Changes to a nanobody against a DUF952 domain-containing protein

The target, a DUF952 domain-containing protein from Paracholeplasma: MIIVNMPMALIDEQPLGISLLENNPFIHASTPELFHRVLPKLIDKTDLAIILIDETKLDSVVKYEDKNNNQLFYPHIYGPINRAAIVSIHPFVVKDGQWIPPERIASDFEF

The starting nanobody, numbered sequentially along the chain: DVQLQASGGGSVQAGGSLRLSCVASQNVTDFHILGWYRQVPGSQRERVALIVREKTYYAGSVEGRFTISRDNAKNSIYLQMNNLKPEDSAVYYCRATDKNIYWGQGTQVTVSS

Structure prediction before any mutation:
């Protein structure tokens, strides 16, 4: 399972995430194990969605890459996200500077 | 070092056709995303068409009129543009993506009424 955050306004795109590829070679994703490292970049953004993806159902190529040369390999999605690969979509909710994970998926994000 | 050489632009009357070509300096199968973009002066480049693996995607304004394709033996990407309109006038850029974005130098398309 991999995770994408994007503006809530984009969740109805057909195909999903295609506008994110205008200025980036791929869609940034994370894993439940690495998501805590991404949180500081997301806390101050408004109106985000969190999208859970079964990468085995993606039509686009996924590569695990170490962009920062720190031995942390993040999934990069080289193309849009087909609907069959989406497990679930949730609001990305922040309260008092802390992410409030959706109850149904909270156990998937153990650090 | 990736180089993309775009060609095939020119002037055409509305309703006409053009075929753009883009030759890559390496196998086009090495890229994850292949595409054509266009730019009118004073605006941002906009997506026209993409190839992602076996699937193609088009901007709504060109769907049904334009066809993106590739020829792996010639290391080439094509854009067949039919039923051209004055609003299709722009500089057209081919683009290829691996972990980086690579742009062609562009080819001018001018469609007159």
């Amino acid at each position: 399972m991999i995770i994408v955050n994007m503006p809530m306004a984009l969740i109805d795109e057909q195909p999903l995430g295609i506008s994110l590829l205008e200025n980036n070679p791929f869609i940034h994703a994370s894993t439940p194990e690495l998501f805590h490292r991404v949180l500081p970049k997301l806390i101050d953004k408004t109106d985000l969605a969190i999208i859970l993806i079964d990468e085995t159902k993606l039509d686009s190529v996924v590569k695990y890459e170490d962009k920062n040369n720190n031995q942390l390999f993040y999934p990069h999605i080289y193309g849009p996200i087909n609907r069959a690969a989406i497990v679930s979509i949730h609001p990305f909710v922040v309260k008092d500077g802390q992410w409030i994970p959706p109850e149904r998926i909270a156990s998937d994000f153990e650090f | 070092d990736v180089q993309l050489q775009a060609s095939g632009g020119g002037s055409v009357q509305a309703g006409g056709s053009l075929r753009l070509s883009c030759v890559a300096s390496q196998n086009v199968t090495d890229f994850h995303i292949l595409g054509w973009y266009r730019q009118v002066p004073g605006s941002q480049r906009e997506r026209v068409a993409l190839i992602v693996r076996e699937k193609t995607y088009y901007a709504g304004s060109v769907e049904g009129r334009f066809t993106i394709s590739r020829d792996n033996a010639k290391n080439s990407i094509y854009l067949q543009m039919n039923n051209l309109k004055p609003e299709d006038s722009a500089v057209y850029y081919c683009r290829a993506t691996d972990k980086n974005i690579y742009w062609g130098q562009g080819t001018q398309v001018t469609v007159s009424s």

All structures and outcomes here come from computation, and none has been measured.

The first mutant combines I33→W in CDR1 with Y57→F in CDR2. I33 rests against target L21 and Y78, and Y57 against target P15 and P80. Placed in the starting template, the pair shifts predicted binding unfavorably. W33 trades Y78 for G79, F57 loses P80, and the salt bridge from binder R47 to target E22 disappears. The bulky indole may displace the binder, though either change could be responsible.

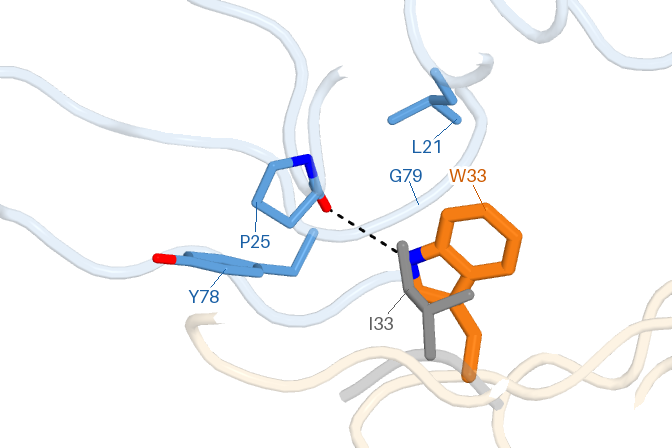
I33→W near target L21, P25, Y78 and G79, with the old side chain gray, the new one orange and the target blue. Throughout, dashed lines are the polar contacts of just the one model drawn; the text follows the consensus of the predictions, so the two can differ.

N100→E changes a CDR3 residue that only grazes target P25. When it is applied, predicted binding stays about the same, and the template stands. The glutamate is just as peripheral, which probably explains the indifference.

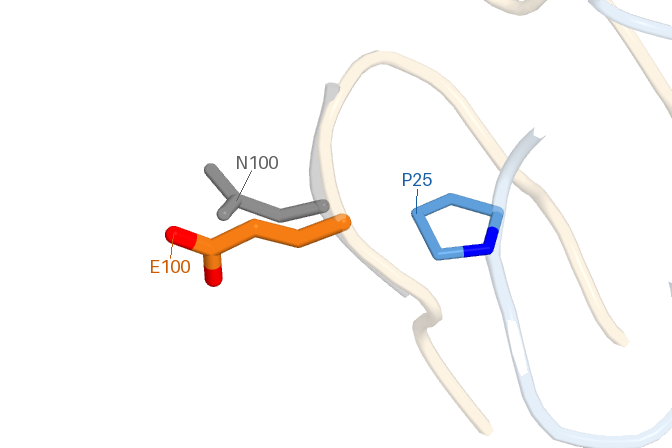
N100→E beside target P25.

V52→T alters the CDR2 valine lying against target P80. This mutant is predicted to be a much weaker binder, with no reliable placement on the target. Threonine has nearly the shape of valine, so the likely problem is a hydroxyl in a nonpolar contact.

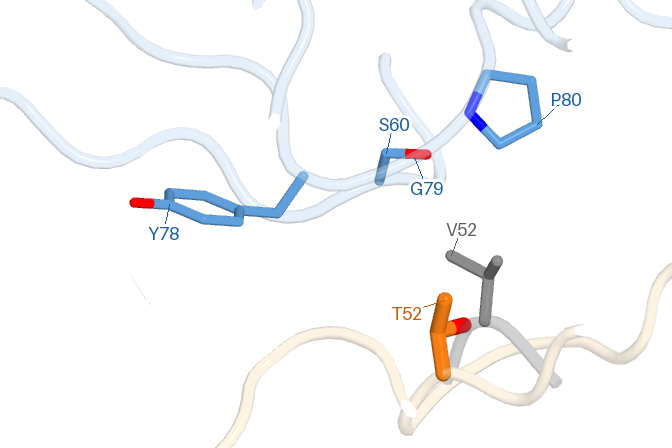
V52→T with target S60, Y78, G79 and P80.

H32→E replaces a CDR1 histidine that hydrogen-bonds to target K63 and leans on both K63 and Y78. Should the binder carry it, predicted affinity rises. The glutamate keeps both neighbors and forms a salt bridge with K63, so complementary charge is the likely gain. E32 joins the template.

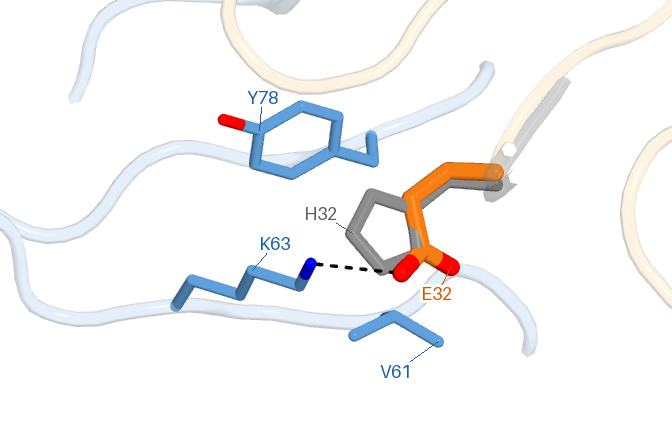
H32→E with target V61, K63 and Y78.

D98→N and K99→Y come together in CDR3. Both old residues skim target P25 and Y78, and K99 also brushes F26 and E65. In the template, the pair shifts predicted binding favorably. N98 remains marginal, but Y99 settles against target F26, E65 and K67, and binder Y57 picks up target I18. The ring plausibly fills space the lysine left open, although the two changes are not separated. Both are carried forward.

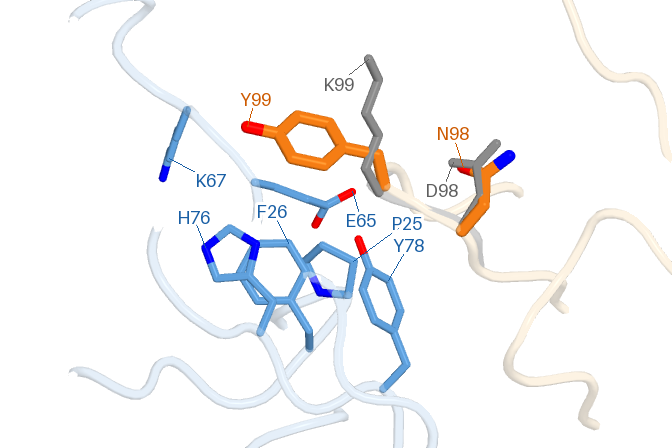
D98→N and K99→Y with target P25, F26, E65, K67, H76 and Y78.

N98→V and N100→L replace asparagines at the fringe of target P25 and, for N98, Y78. When they are applied, binding is expected to weaken sharply, and no convincing complex emerges. Such light contacts do not explain this; perhaps the loop needs polar residues here to hold its shape.

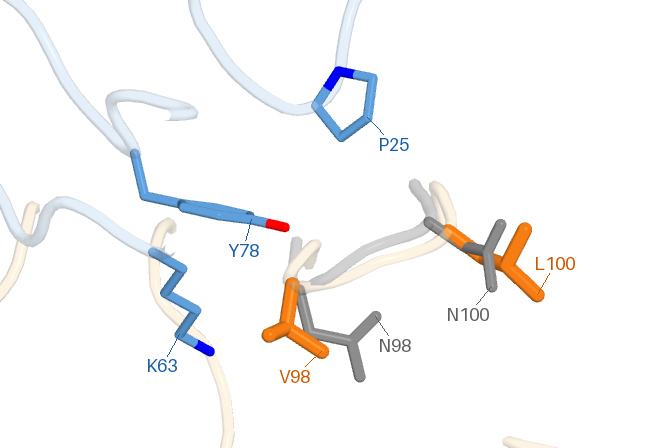
N98→V and N100→L, laid onto the template's pose, with target P25, K63 and Y78.

The next mutant pairs E32→F with N98→D. E32 lies against target V61, K63 and Y78 and bridges to the lysine, while N98 skims P25 and Y78. The prediction is a much weaker binder. F32 keeps the same neighbors but cannot pair with the charge, and binder Y99 slips from target K67 toward Y78. The lost salt bridge is a likely cause, though D98 may contribute.

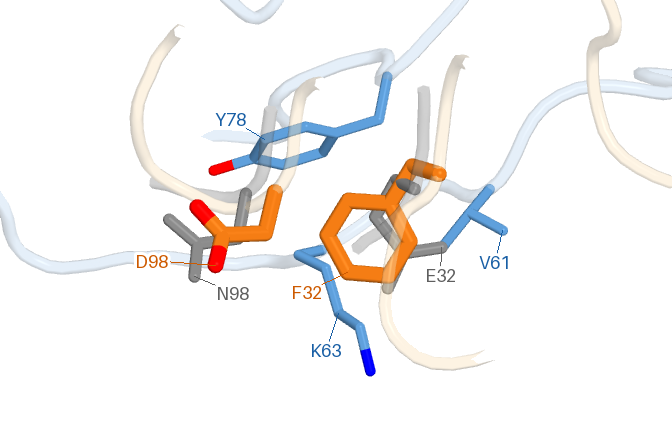
E32→F and N98→D with target V61, K63 and Y78.

L34→M changes a CDR1 residue with no lasting contact with the target. With it, predicted affinity falls. Methionine makes no steady contact either, though binder I33 now reaches target G79. The effect may be indirect, through the packing beneath the loop.

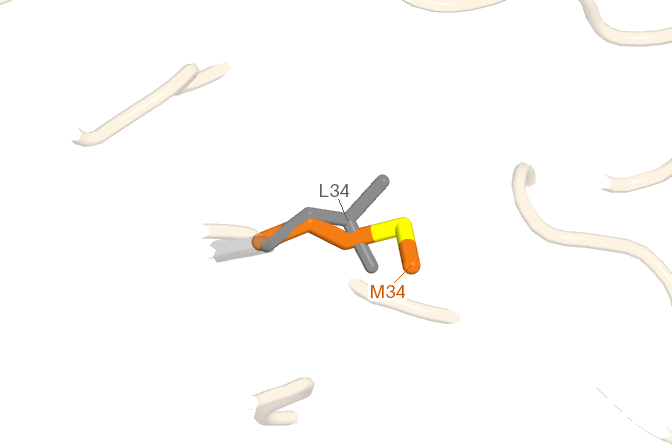
L34→M, with no target residue close enough to draw.

R95→K and T97→I both lie in CDR3. R95 hydrogen-bonds to the backbone of target L21 and E22, and T97 sits against P25. Placed in the template, they shift predicted binding strongly for the worse, leaving no dependable pose. Lysine may not reproduce arginine's hydrogen bonds, and isoleucine may crowd the proline; this mutant cannot distinguish the two.

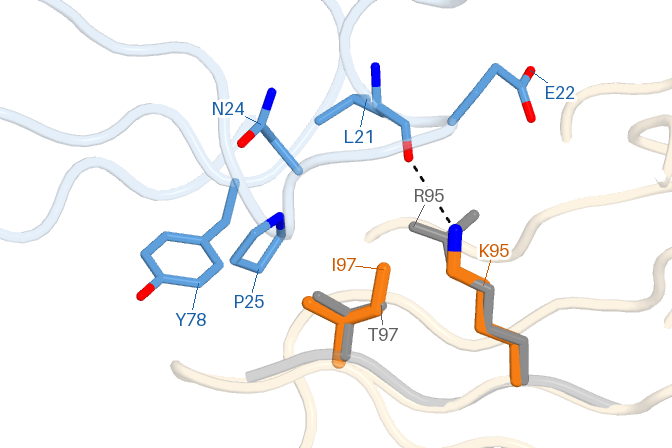
R95→K and T97→I with target L21, E22, N24, P25 and Y78.

E32→F returns with Y99→N, changing the partner of target K63 and the ring against target F26, E65 and K67. When both are applied, binding is expected to weaken greatly. F32 again lacks the salt bridge, and N99 only grazes P25 and Y78. A new bridge from binder R95 to target E22 apparently cannot make up for these losses.

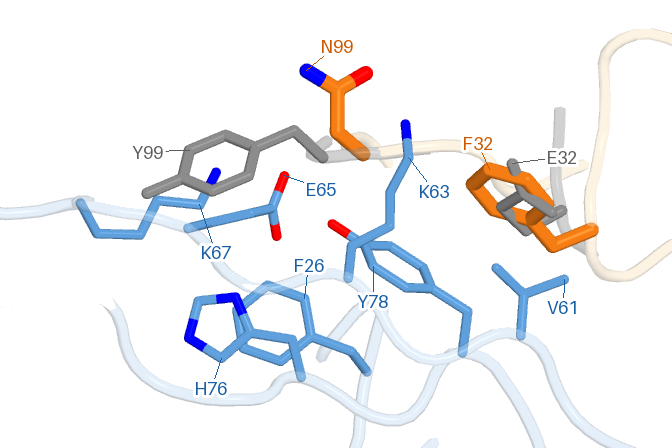
E32→F and Y99→N with target F26, V61, K63, E65, K67, H76 and Y78.

N100→K and I101→L alter neighbors in CDR3, the first at the edge of target P25 and the second against N24 and P25. The resulting mutant is predicted to be the weaker binder. K100 stays peripheral, and L101 keeps the old contacts while adding target N23, so the contacts do not account for the decline.

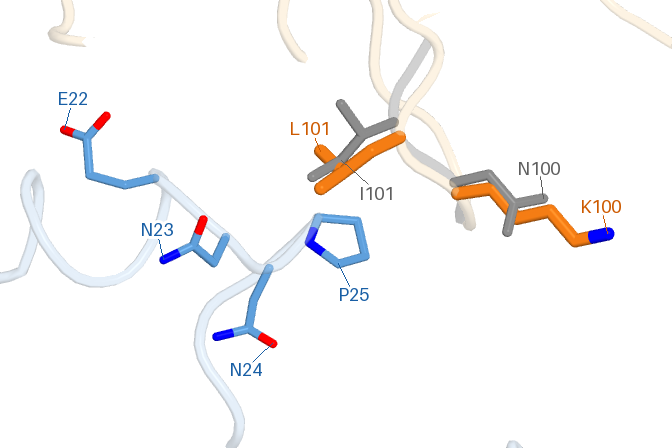
N100→K and I101→L with target E22, N23, N24 and P25.

L50→Y replaces the CDR2 leucine against target I18, and I101→V shortens the side chain against target N24 and P25. Should the binder carry both, predicted affinity drops steeply, and the docking becomes uncertain. Tyrosine may be too large beside I18, or valine too short for its contacts.

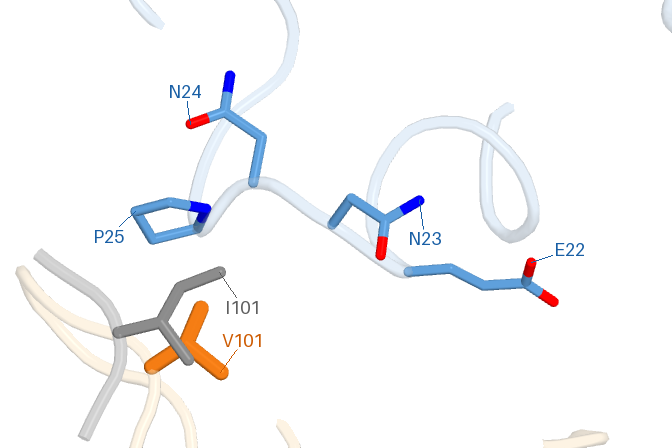
I101→V with target E22, N23, N24 and P25.

L50→P and V52→P change the CDR2 residues covering target I18 and G79–P80, respectively. In the template, they shift predicted binding very unfavorably, with no trustworthy pose. Proline lacks a backbone NH and restricts the chain, so the pair probably distorts the strand that presents these contacts.

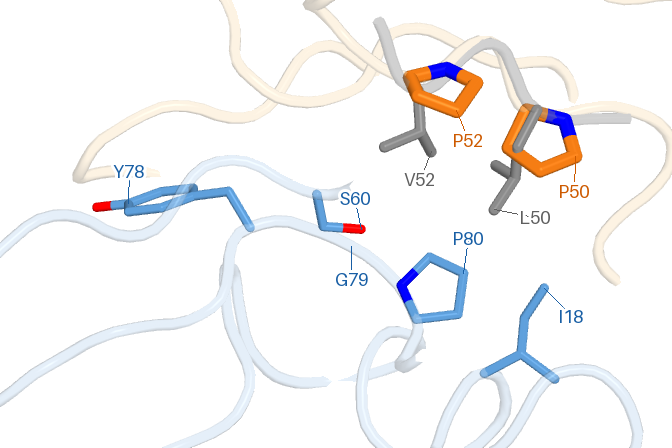
L50→P and V52→P, laid onto the template's pose, with target I18, S60, Y78, G79 and P80.

V52→H comes with R53→F. V52 covers target G79 and P80, while R53 hydrogen-bonds to the backbone of target D59 and lies along S60 and V61. When they are applied, binding should weaken severely in the prediction. The binder shifts: H52 meets L21 and hydrogen-bonds to the P25 backbone, F53 lands on P25 and Y78, and binder K55 no longer rests on D59. The rings seem not to fit the original site.

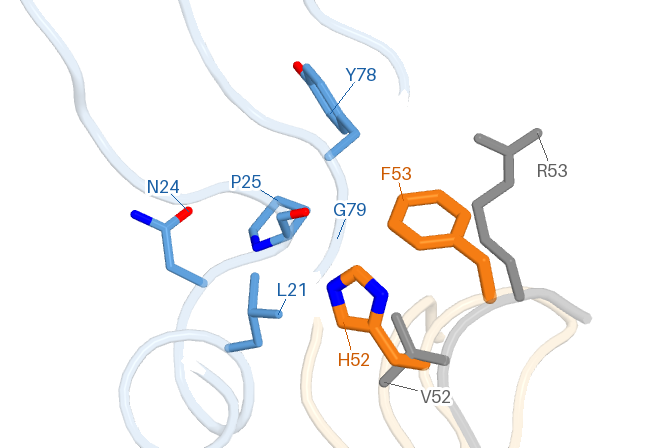
V52→H and R53→F, with the old binder laid onto the new pose, near target L21, N24, P25, Y78 and G79.

T97→I is now made alone, at the CDR3 contact with target P25. This mutant is predicted to be a far weaker binder and finds no settled pose. The change is therefore damaging by itself, through either added bulk or the lost hydroxyl, which leaves the effect of the earlier R95→K unknown.

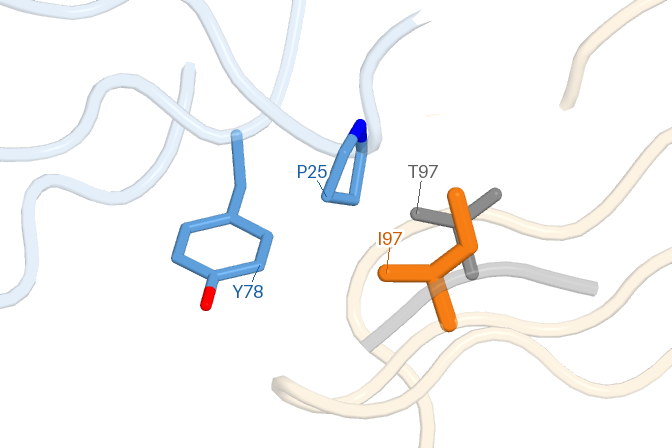
T97→I with target P25 and Y78.

N98→Y changes the CDR3 asparagine that skims target P25 and Y78. With it, predicted affinity falls sharply, and the complex cannot be placed reliably. Together with the valine mutant, this suggests a need for a small polar residue, perhaps to shape the loop.

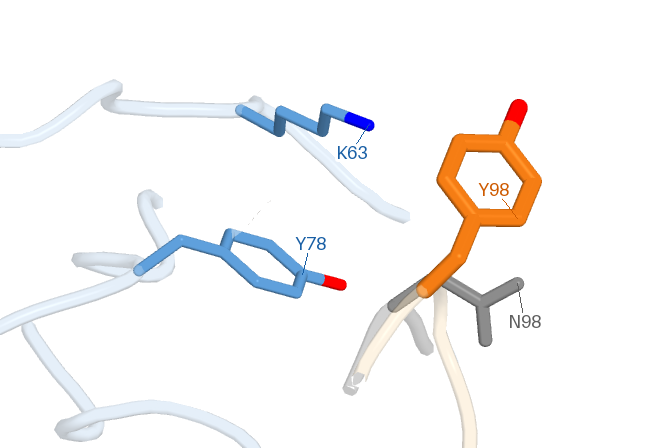
N98→Y with target K63 and Y78.

T97→S and N100→E change the threonine against target P25 and the asparagine at its edge. Placed in the template, they shift predicted binding favorably, and both are kept. S97 and E100 only brush P25, but binder I101 gains target N23, and binder R95 exchanges its backbone hydrogen bond to target E22 for one to N24. Serine keeps the hydroxyl with less bulk, perhaps letting the loop settle. N100→E was neutral in the starting design, which points toward serine without isolating it.

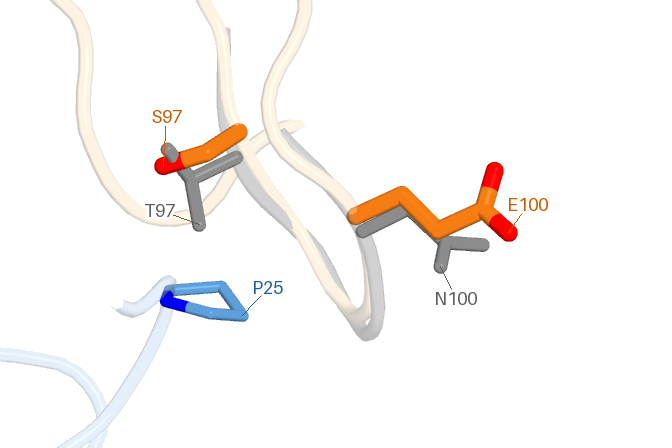
T97→S and N100→E beside target P25.

That mutant is the best overall, carrying H32→E, T97→S, D98→N, K99→Y and N100→E. It is predicted to bind far better than the starting design, through a confidently modelled interface.

Its sequence: DVQLQASGGGSVQAGGSLRLSCVASQNVTDFEILGWYRQVPGSQRERVALIVREKTYYAGSVEGRFTISRDNAKNSIYLQMNNLKPEDSAVYYCRASNYEIYWGQGTQVTVSS

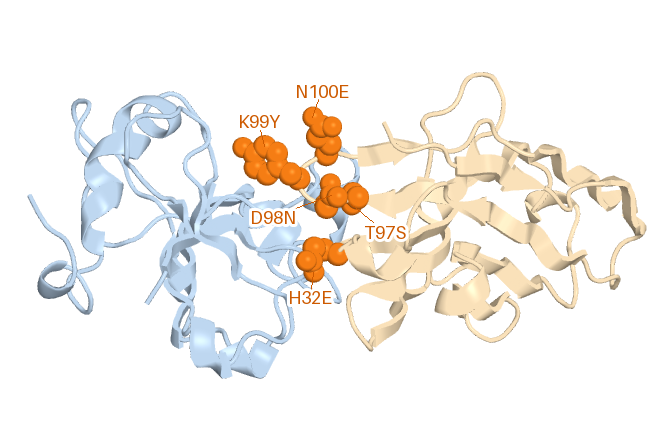
The whole final complex, with the target pale blue, the binder pale orange and side chains that differ from the start as orange spheres.

For this target, the predictions favor an acidic residue at binder position 32 facing target K63, and a compact nonpolar one at 52 against target P80. In CDR3 they favor a small hydroxyl-bearing residue at 97 beside target P25 and, judging from paired changes, a small polar residue at 98 and an aromatic ring at 99 against target F26 and E65.

The rest of the modelled interface is worth preserving, although these positions were changed only in pairs or not at all. Binder I33, L50 and Y57 supply hydrophobic cover for target P15, I18, L21, Y78 and P80, and binder I101 lies along target N23 to P25. Binder R53 and R95 hydrogen-bond to the target's backbone, and binder K55 pairs with target D59.

The predictions disfavor a polar residue at 52, larger hydrophobic residues at 97 or 98, and methionine in place of L34. Less certainly, they argue against prolines in the CDR2 strand and bulky rings at 32, 33, 50, 52 or 53.